Designing an antibody Fv against an ACT domain-containing protein from Nitrososphaerota

Target sequence: MSRRRLLVRLSNSYEAVLKLLLFAKQGRISLRELHLKSDDDEISAEMVVEAPPEKVDWFVKKASGSPIVIECRSLE

Starting binder, with heavy (HC) and light (LC) chains each numbered sequentially: VH: EVQLQQSGPELVKPGASVKISCKASGYTSSFTFMHWVKQSHGKSLEWVGYTYSSWGYKGYNQKFKSKATLTLDNSSRTAYMELRSLTSEDSAVYYCVRSTSFFSLTGRGYWGQGTTLTVSS VL: DIKMTQSPSSMYASLGERVTITCKASQGIKNKLSWFQQKPGKSPKTLIYRSTKLKDGVPSRFSGSGSGQDYSLTISSLEYEDMGIYYCLQSYELPATFGAGTKLELK

Modelled complex:
């Protein structure tokens, strides 16, 4: 189990936020904090998660492969 | 409307240190990166590093890690770059660049007006 | 570090001419490339981000193209105000790295 900080940029839509949360649910990621800000045509997300490193890696790959996710980066 | 105001030009002697500031105005900074870029006379631009608005997170170009210290004061919306052990090689114009995306350094970002540093004996 | 090779280093062009400037990255950068213009004594001004996206307020005569390692900035019909130095920047991998610039001068 590790605590990871993720930065995510999304299309500005409810669908983008819902899919991000769905990916976290599918990956069985414990979501500790989620901070969202809508700015023009994009949504910024700060995520703090707890999960084994391989599940976090899966989540980052899943999110990065989605067309509604502009970028996804694990900070630690 | 986001505006970045940098501190004024500096003329300093070799061996000294200098602290350049970059103040954001027009709104409260959150979910943002403040990047620093060096433009040397006769050279292209070089990325120095960044500070992020949350978590105390920052990163450096390894080339500048022993030269620069980047800090951010969220209460005053001011980013700082301290350059130490100055030599003539540090003479340049330094820019701050605000961005809302880590991988779009200049895309939706705003550039400060630049701070000219001259290191001369 | 990803090296950005920008061509040409300088060029002369006539008003109304189509101008193309290129950047080649030492590895694929997945369209994480920006173009910006700098006039003497001024701060850089962003033109294109994410390879092809025109920043708001930039004239439509500017366009970006490319993928993988090879990218281009095109000015469809050169205007007097377009004189200056053009830079590309990759932000795919840290450290972010810039091209050496292309100085565009009126013929």
């Amino acid at each position: 189990m590790s605590r990871r900080r993720l930065l995510v940029r999304l299309s500005n839509s409810y669908e983008a936020v819902l899919k991000l949360l769905l990916f976290a649910k599918q990956g069985r990621i414990s979501l500790r904090e989620l901070h969202l800000k809508s700015d023009d045509d994009e949504i910024s997300a700060e995520m703090v998660v707890e999960a084994p490193p391989e599940k976090v890696d899966w989540f980052v790959k899943k999110a990065s492969g989605s067309p509604i996710v502009i970028e996804c980066r694990s900070l630690e | 409307e986001v505006q970045l105001q940098q501190s004024g030009p500096e003329l300093v002697k070799p061996g000294a240190s200098v602290k350049i500031s970059c103040k954001a105005s027009g709104y409260t900074s959150s979910f943002t990166f403040m990047h620093w870029v060096k433009q040397s006379h006769g050279k292209s631009l070089e990325w120095v590093g960044y500070t992020y608005s949350s978590w105390g997170y920052k990163g450096y170009n390894q080339k500048f890690k022993s030269k620069a210290t980047l800090t951010l004061d969220n209460s005053s919306r001011t980013a700082y770059m301290e350059l130490r052990s100055l030599t003539s090689e540090d003479s340049a114009v330094y820019y701050c660049v605000r961005s809302t995306s880590f991988f779009s350094l200049t895309g939706r970002g705003y550039w400060g007006q630049g701070t000219t540093l001259t290191v001369s004996s | 570090d990803i090296k950005m090779t920008q061509s040409p280093s300088s060029m002369y062009a006539s008003l109304g001419e189509r101008v193309t400037i290129t950047c080649k990255a030492s590895q694929g950068i997945k369209n994480k490339l920006s173009w910006f213009q700098q006039k003497p004594g001024k701060s850089p001004k962003t033109l294109i981000y994410r390879s092809t996206k025109l920043k708001d307020g930039v004239p439509s005569r500017f366009s970006g193209s490319g993928s993988g390692q090879d990218y281009s900035l095109t000015i469809s019909s050169l205007e007097y105000e377009d004189m200056g130095i053009y830079y590309c920047l990759q932000s795919y991998e840290l450290p972010a790295t810039f091209g050496a610039g292309t100085k565009l001068e009126l013929k």

All structures and binding effects described here are computed, and none is measured.

Trial 1. HC p.Phe103Asp makes predicted binding about the same. In CDR-H3, Phe103 rests against target Glu71 and Arg73. Aspartate gives up that packing and puts a negative charge near Glu71, so the contacts do not explain why it is tolerated. The starting design remains the parent, the best design so far.

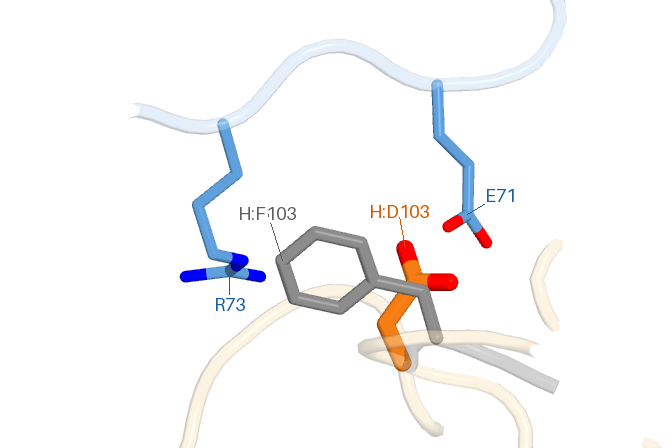
HC p.Phe103Asp beside target Glu71 and Arg73, with the old side chain gray, the new one orange and target residues blue. In every panel, a dashed line is a polar contact in that particular model; the text follows the consensus of the predictions, so the two can differ.

Trial 2. With HC p.Thr100Tyr and p.Phe102Gly, the modelled hold on the target is essentially unchanged. At CDR-H3 position 100, tyrosine keeps the backbone hydrogen bond to target Arg9 but loses threonine's second bond to it. Gly102 gives up packing on target Arg73 and only grazes Glu71. Neither original side chain seems essential, and the parent stays.

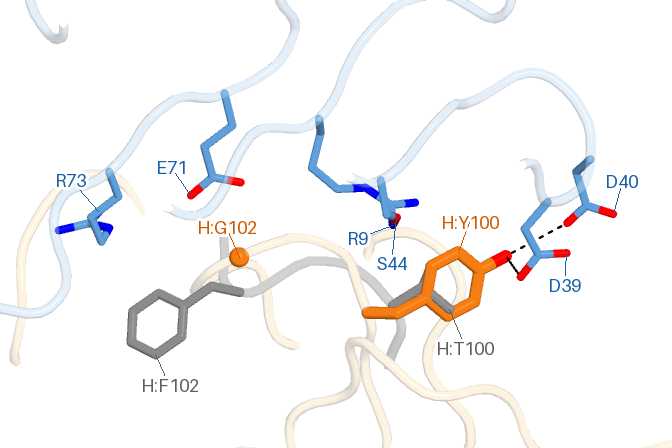
HC p.Thr100Tyr and p.Phe102Gly near target Arg9, Glu71 and Arg73.

Trial 3. Looking at HC p.Tyr52Arg with p.Thr100Glu, the computed verdict is strongly unfavorable. The variant has no reliable pose and is dropped. In the parent, CDR-H2 Tyr52 lies against target Leu7 and Glu46 and hydrogen-bonds to the latter. Arginine may suit the nonpolar leucine poorly, but the charge added at position 100 could also contribute.

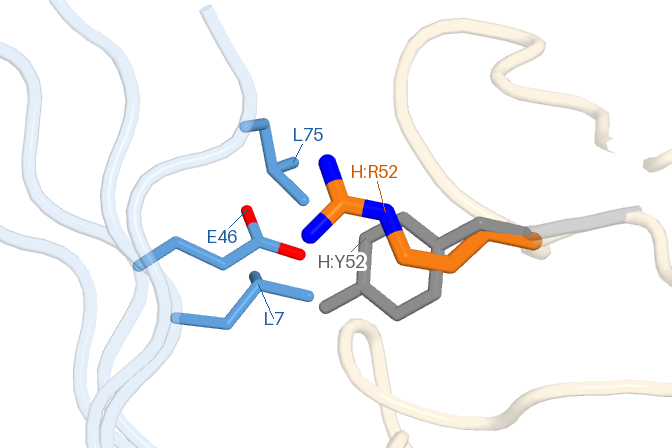
HC p.Tyr52Arg, overlaid on the parent's pose, near target Leu7, Glu46 and Leu75.

Trial 4. HC p.Phe33Arg with p.Arg108Lys makes predicted binding much weaker, and the parent is kept. CDR-H1 Phe33 normally covers target Leu7, while CDR-H3 Arg108 forms salt bridges with target Asp40 and Asp41. Lysine preserves the charge, so arginine beside Leu7 is the likelier problem, though no dependable pose emerges to check this.

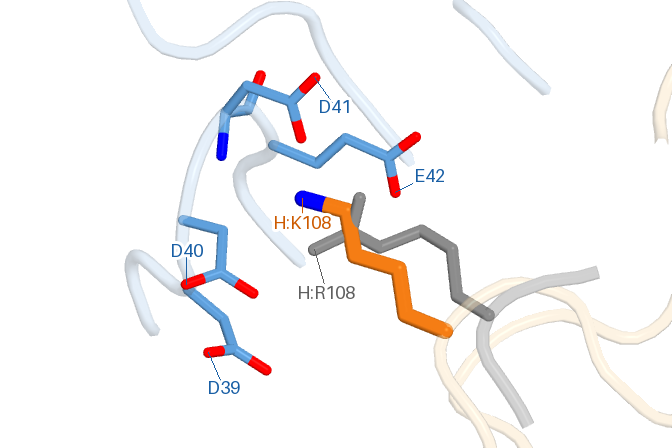
HC p.Arg108Lys, overlaid on the parent's pose, near target Asp39, Asp40, Asp41 and Glu42.

Trial 5. With HC p.Thr100Gly, the expected hold stays about the same, and so the parent stands. Both hydrogen bonds to target Arg9 disappear, and glycine merely brushes Arg9 and Ser44. This single replacement suggests that those bonds contribute little overall.

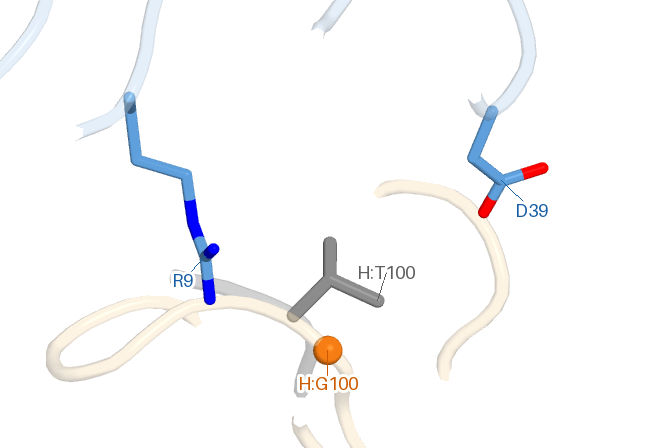
HC p.Thr100Gly near target Arg9 and Asp39.

Trial 6. For HC p.Tyr52Arg with p.Phe103Arg, the predicted verdict is strongly unfavorable. The variant cannot be placed with confidence and is set aside. It removes the rings that meet target Leu7 and Glu46, and Glu71 and Arg73, respectively. Position 103 has already tolerated losing its ring, so suspicion falls on Arg52, shared with trial 3.

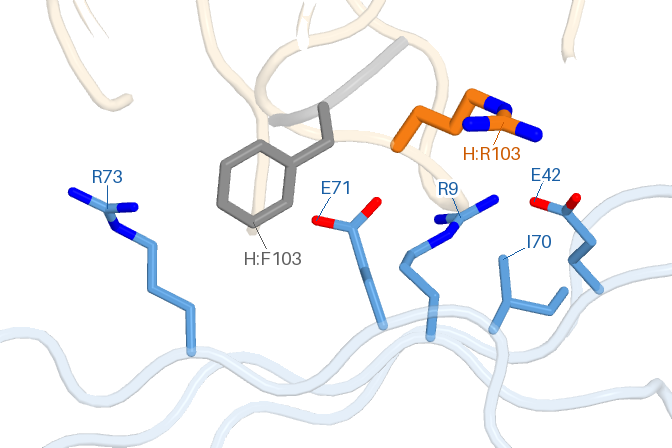
HC p.Phe103Arg, overlaid on the parent's pose, near target Glu71 and Arg73.

Trial 7. HC p.Thr100Val with LC p.Arg50Tyr makes little difference to computed binding. Valine has only slight contact with target Arg9. In CDR-L2, Tyr50 trades the salt bridge with target Glu42 for a hydrogen bond to Arg9, and HC Ser29 gains one to target Lys37. Gains may offset losses, and the parent is unchanged.

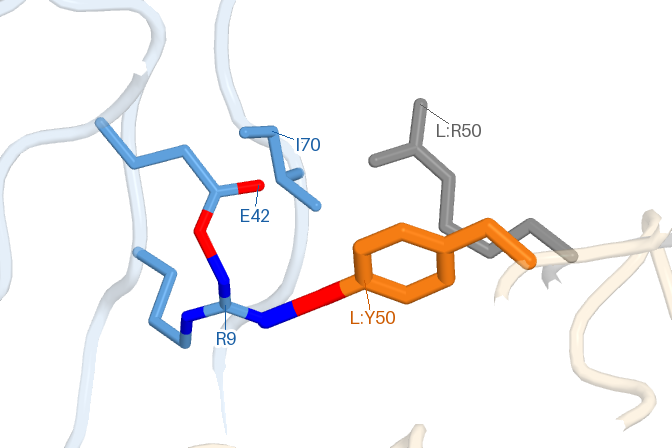
LC p.Arg50Tyr near target Arg9, Glu42 and Ile70.

Trial 8. With HC p.Phe102Leu and p.Phe103Tyr, the predicted hold barely shifts. Leucine still leans on target Arg73, and tyrosine on both Glu71 and Arg73. These long charged side chains have nonpolar stems, which plausibly accept either partner. Neither replacement is carried forward.

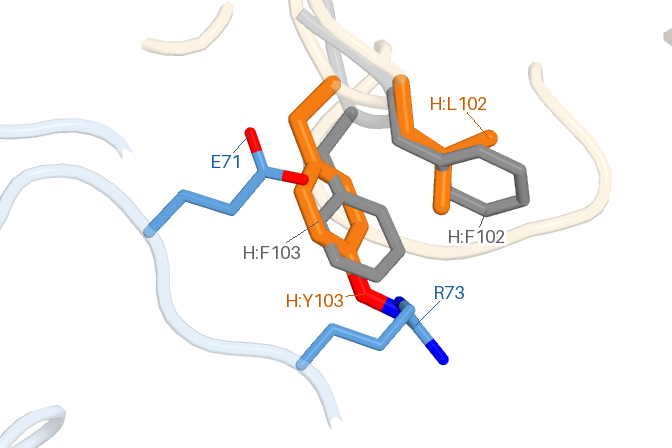
HC p.Phe102Leu and p.Phe103Tyr beside target Glu71 and Arg73.

Trial 9. Looking at HC p.Phe31Met, the modelled verdict is favorable, and this variant becomes the parent. In CDR-H1, methionine keeps phenylalanine's packing on target His35, Leu36, Lys37, Ser44 and Glu46, losing only Ala45. HC Ser30 gains a backbone hydrogen bond to Lys37, although HC Arg98 now approaches that like charge. A flexible nonpolar chain may settle onto these strands better than a rigid ring.

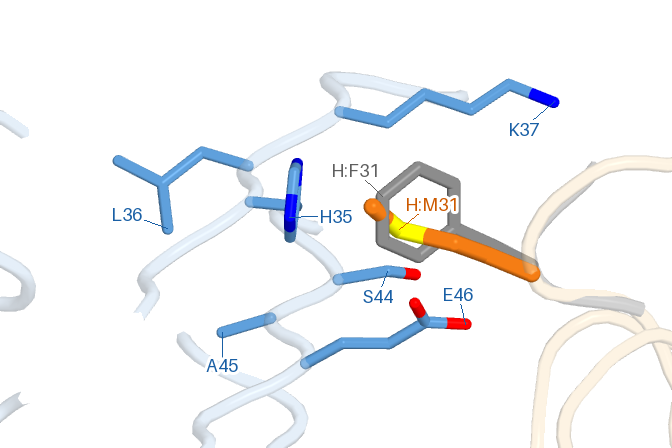
HC p.Phe31Met against target His35, Leu36, Lys37, Ser44, Ala45 and Glu46.

Trial 10. HC p.Tyr57His with p.Phe103Tyr makes predicted binding stronger, and both join the parent. In CDR-H2, the smaller His57 keeps contact with target Leu75 but releases Glu76. Position 103 exchanges packing on target Arg73 and a backbone hydrogen bond to Glu71 for packing on Glu71. HC Trp55 also reaches target Val48, which may improve nonpolar burial. Neither replacement can be credited alone.

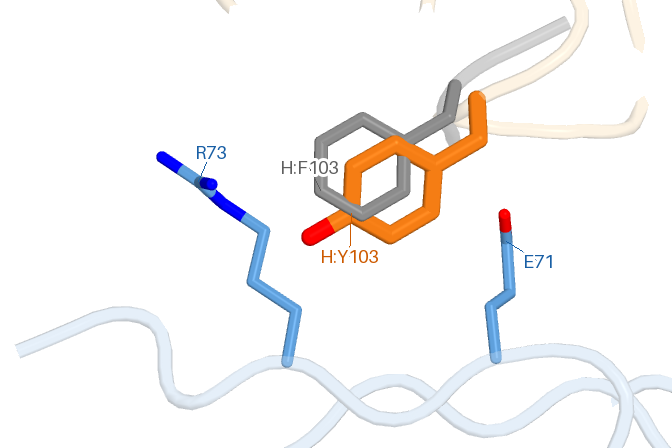
HC p.Phe103Tyr beside target Glu71 and Arg73.

Trial 11. With HC p.Trp55Gln and p.Thr100Asn, the computed hold loosens sharply, so neither is kept. CDR-H2 Trp55 spans target Arg5, Leu7, Glu46, Val48 and Leu75, whereas glutamine reaches only Arg5. HC Ser54 also loses its hydrogen bond to Glu46, and position 100 switches its bond from target Arg9 to Asp39. Uncovering the nonpolar patch is the probable cost.

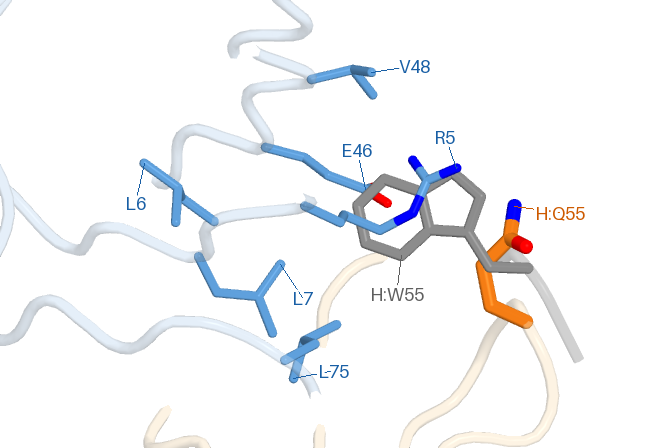
HC p.Trp55Gln near target Arg5, Leu7, Glu46, Val48 and Leu75.

Trial 12. For HC p.Met31Tyr with p.Thr100Glu, the expected verdict is strongly unfavorable. No trustworthy pose results, and the parent stays. Tyrosine's bulk and hydroxyl may fit badly where methionine meets target His35 through Lys37. Alternatively, Glu100, though near target Arg9, may be repelled by Asp39. The two effects cannot be separated.

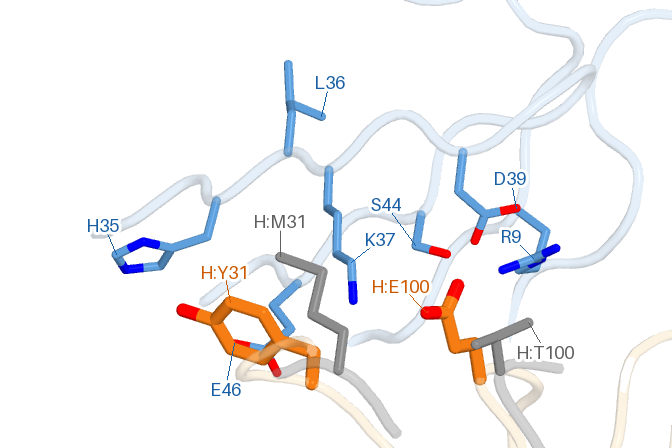
HC p.Met31Tyr and p.Thr100Glu, overlaid on the parent's pose, near target Arg9, His35, Lys37 and Asp39.

Trial 13. HC p.Tyr52Gln with LC p.Tyr49Ser makes modelled binding weaker, and both are discarded. Glutamine keeps the hydrogen bond to target Glu46 but not the packing on Leu7 and Glu46. LC framework position 49, previously without steady contact, now skims target Asp41. HC Ser101 loses its bond to target Glu71, and LC Arg50 its salt bridge to Glu42. New contacts from HC Trp55 to target Met47, and HC Thr100 to Lys37 and Asp39, apparently fail to compensate.

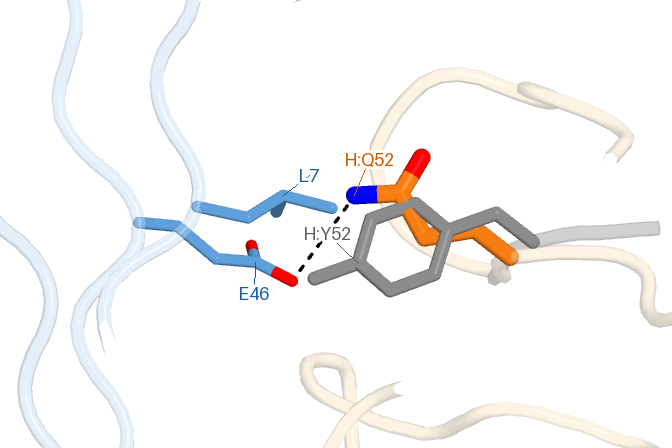
HC p.Tyr52Gln beside target Leu7 and Glu46.

Trial 14. With HC p.Tyr52Phe and LC p.Tyr49Leu, the predicted hold loosens greatly, leaving no credible pose. The parent is retained. Phenylalanine has the ring but lacks the hydroxyl for bonding to target Glu46. Together with trial 13, this suggests that position 52 needs both, although each trial also alters LC Tyr49, which might support nearby loops.

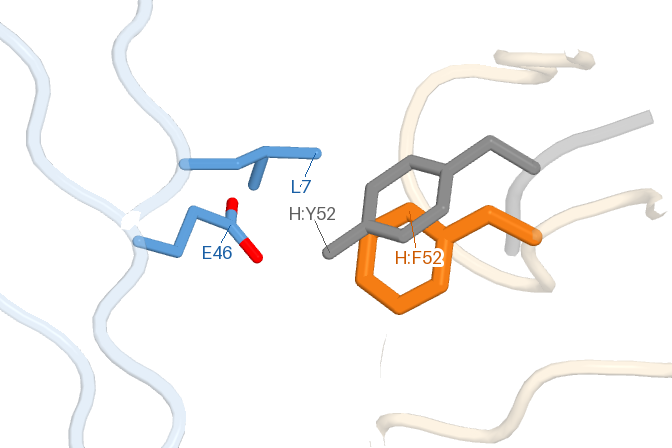
HC p.Tyr52Phe beside target Leu7 and Glu46.

Trial 15. Looking at HC p.Phe33Leu with p.Phe102Asn, the computed verdict is strongly unfavorable, and the pair is dropped. Leu33 loses steady contact with target Leu7. Asn102 leaves target Arg73 and lightly meets Arg9, Glu42 and Ser44, while contacts shift elsewhere too. Since position 102 has accepted glycine and leucine, losing the ring at 33 is the likelier cause.

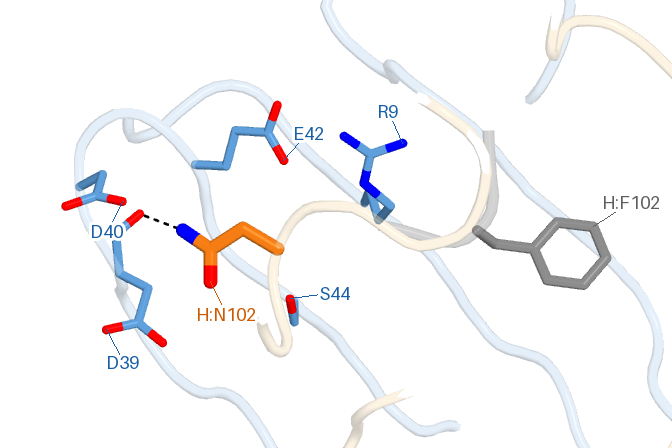
HC p.Phe102Asn, with the parent overlaid on the new pose, near target Arg9, Glu42 and Ser44.

Trial 16. HC p.Trp55Gln alone makes predicted binding much weaker and is not kept. Glutamine makes no lasting contact with the target, even though HC His57 picks up target Arg5 and HC Phe102 reaches Leu7. This replacement could therefore account for trial 11 by itself. A slim polar side chain seems unable to replace the broad indole over Leu7, Val48 and Leu75.

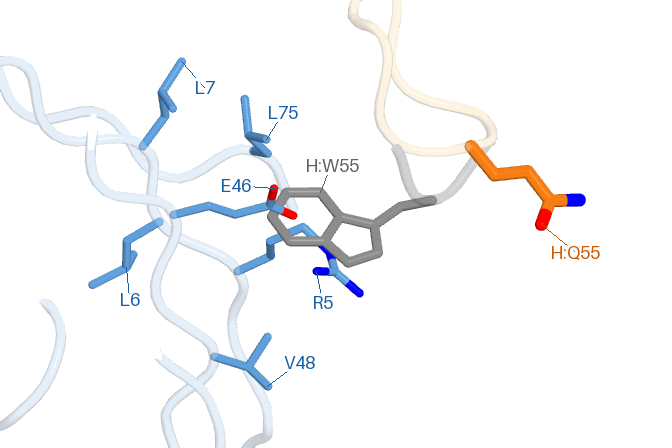
HC p.Trp55Gln near target Arg5, Leu7, Glu46, Val48 and Leu75.

Trial 17. With HC p.Ser101Ala and p.Ser104Asp, the modelled hold tightens, and both are adopted. In CDR-H3, Ala101 trades a hydrogen bond to target Glu71 for packing on Arg9, while position 104 has no steady contact before or after. HC Phe102 now packs against Glu71, and HC Tyr103 gains target Ile70 and a hydrogen bond to Glu42, though HC Trp55 loses Val48. The loop may be better seated, but which replacement is responsible is unresolved.

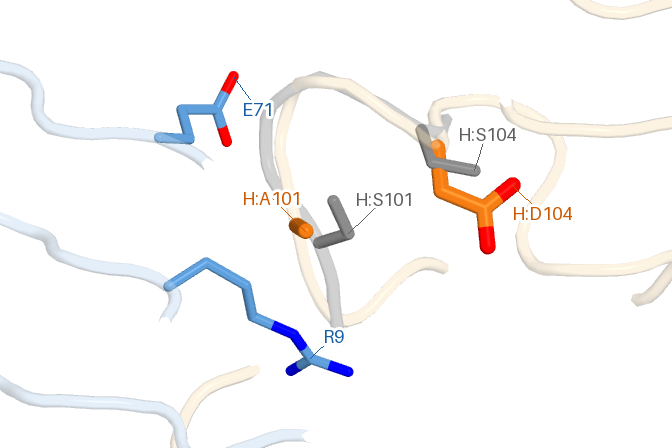
HC p.Ser101Ala and p.Ser104Asp, with target Arg9 and Glu71.

The best design overall carries HC p.Phe31Met, p.Tyr57His, p.Ser101Ala, p.Phe103Tyr and p.Ser104Asp. It is predicted to bind far better than the start, with moderate confidence in the interface.

Final sequence: VH: EVQLQQSGPELVKPGASVKISCKASGYTSSMTFMHWVKQSHGKSLEWVGYTYSSWGHKGYNQKFKSKATLTLDNSSRTAYMELRSLTSEDSAVYYCVRSTAFYDLTGRGYWGQGTTLTVSS VL: DIKMTQSPSSMYASLGERVTITCKASQGIKNKLSWFQQKPGKSPKTLIYRSTKLKDGVPSRFSGSGSGQDYSLTISSLEYEDMGIYYCLQSYELPATFGAGTKLELK

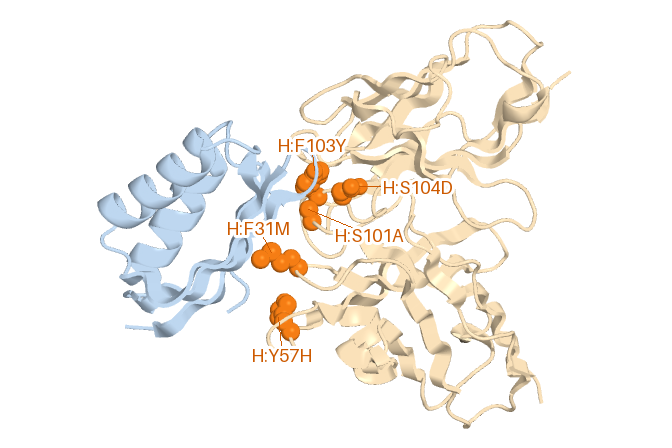
The final complex, with the target pale blue, the binder pale orange and side chains that differ from the start as orange spheres.

The predictions favor aromatic cover over the target's strands around Leu7. HC Trp55 has the most direct support, while paired replacements point to keeping HC Phe33 and HC Tyr52, whose hydroxyl can join HC Ser54 in bonding to target Glu46. Flexible, nonpolar methionine is preferred at HC 31, against target His35 through Lys37, and histidine at HC 57 suits target Leu75.

CDR-H3 positions 100, 102 and 103 are more forgiving. The favored loop combines Ala101, Phe102, Tyr103 and Asp104, and packs along target Arg9, Ile70, Glu71 and Arg73. Arginines at HC 108 and LC 50 pair with the acidic stretch from target Asp40 to Glu42, although the LC salt bridge appears replaceable.

The predictions argue against shrinking the aromatic side chains at HC 33, 52 and 55, making them charged, or removing the Tyr52 hydroxyl. Tyrosine at HC 31 and glutamate at HC 100 also warrant caution, though neither is tested alone.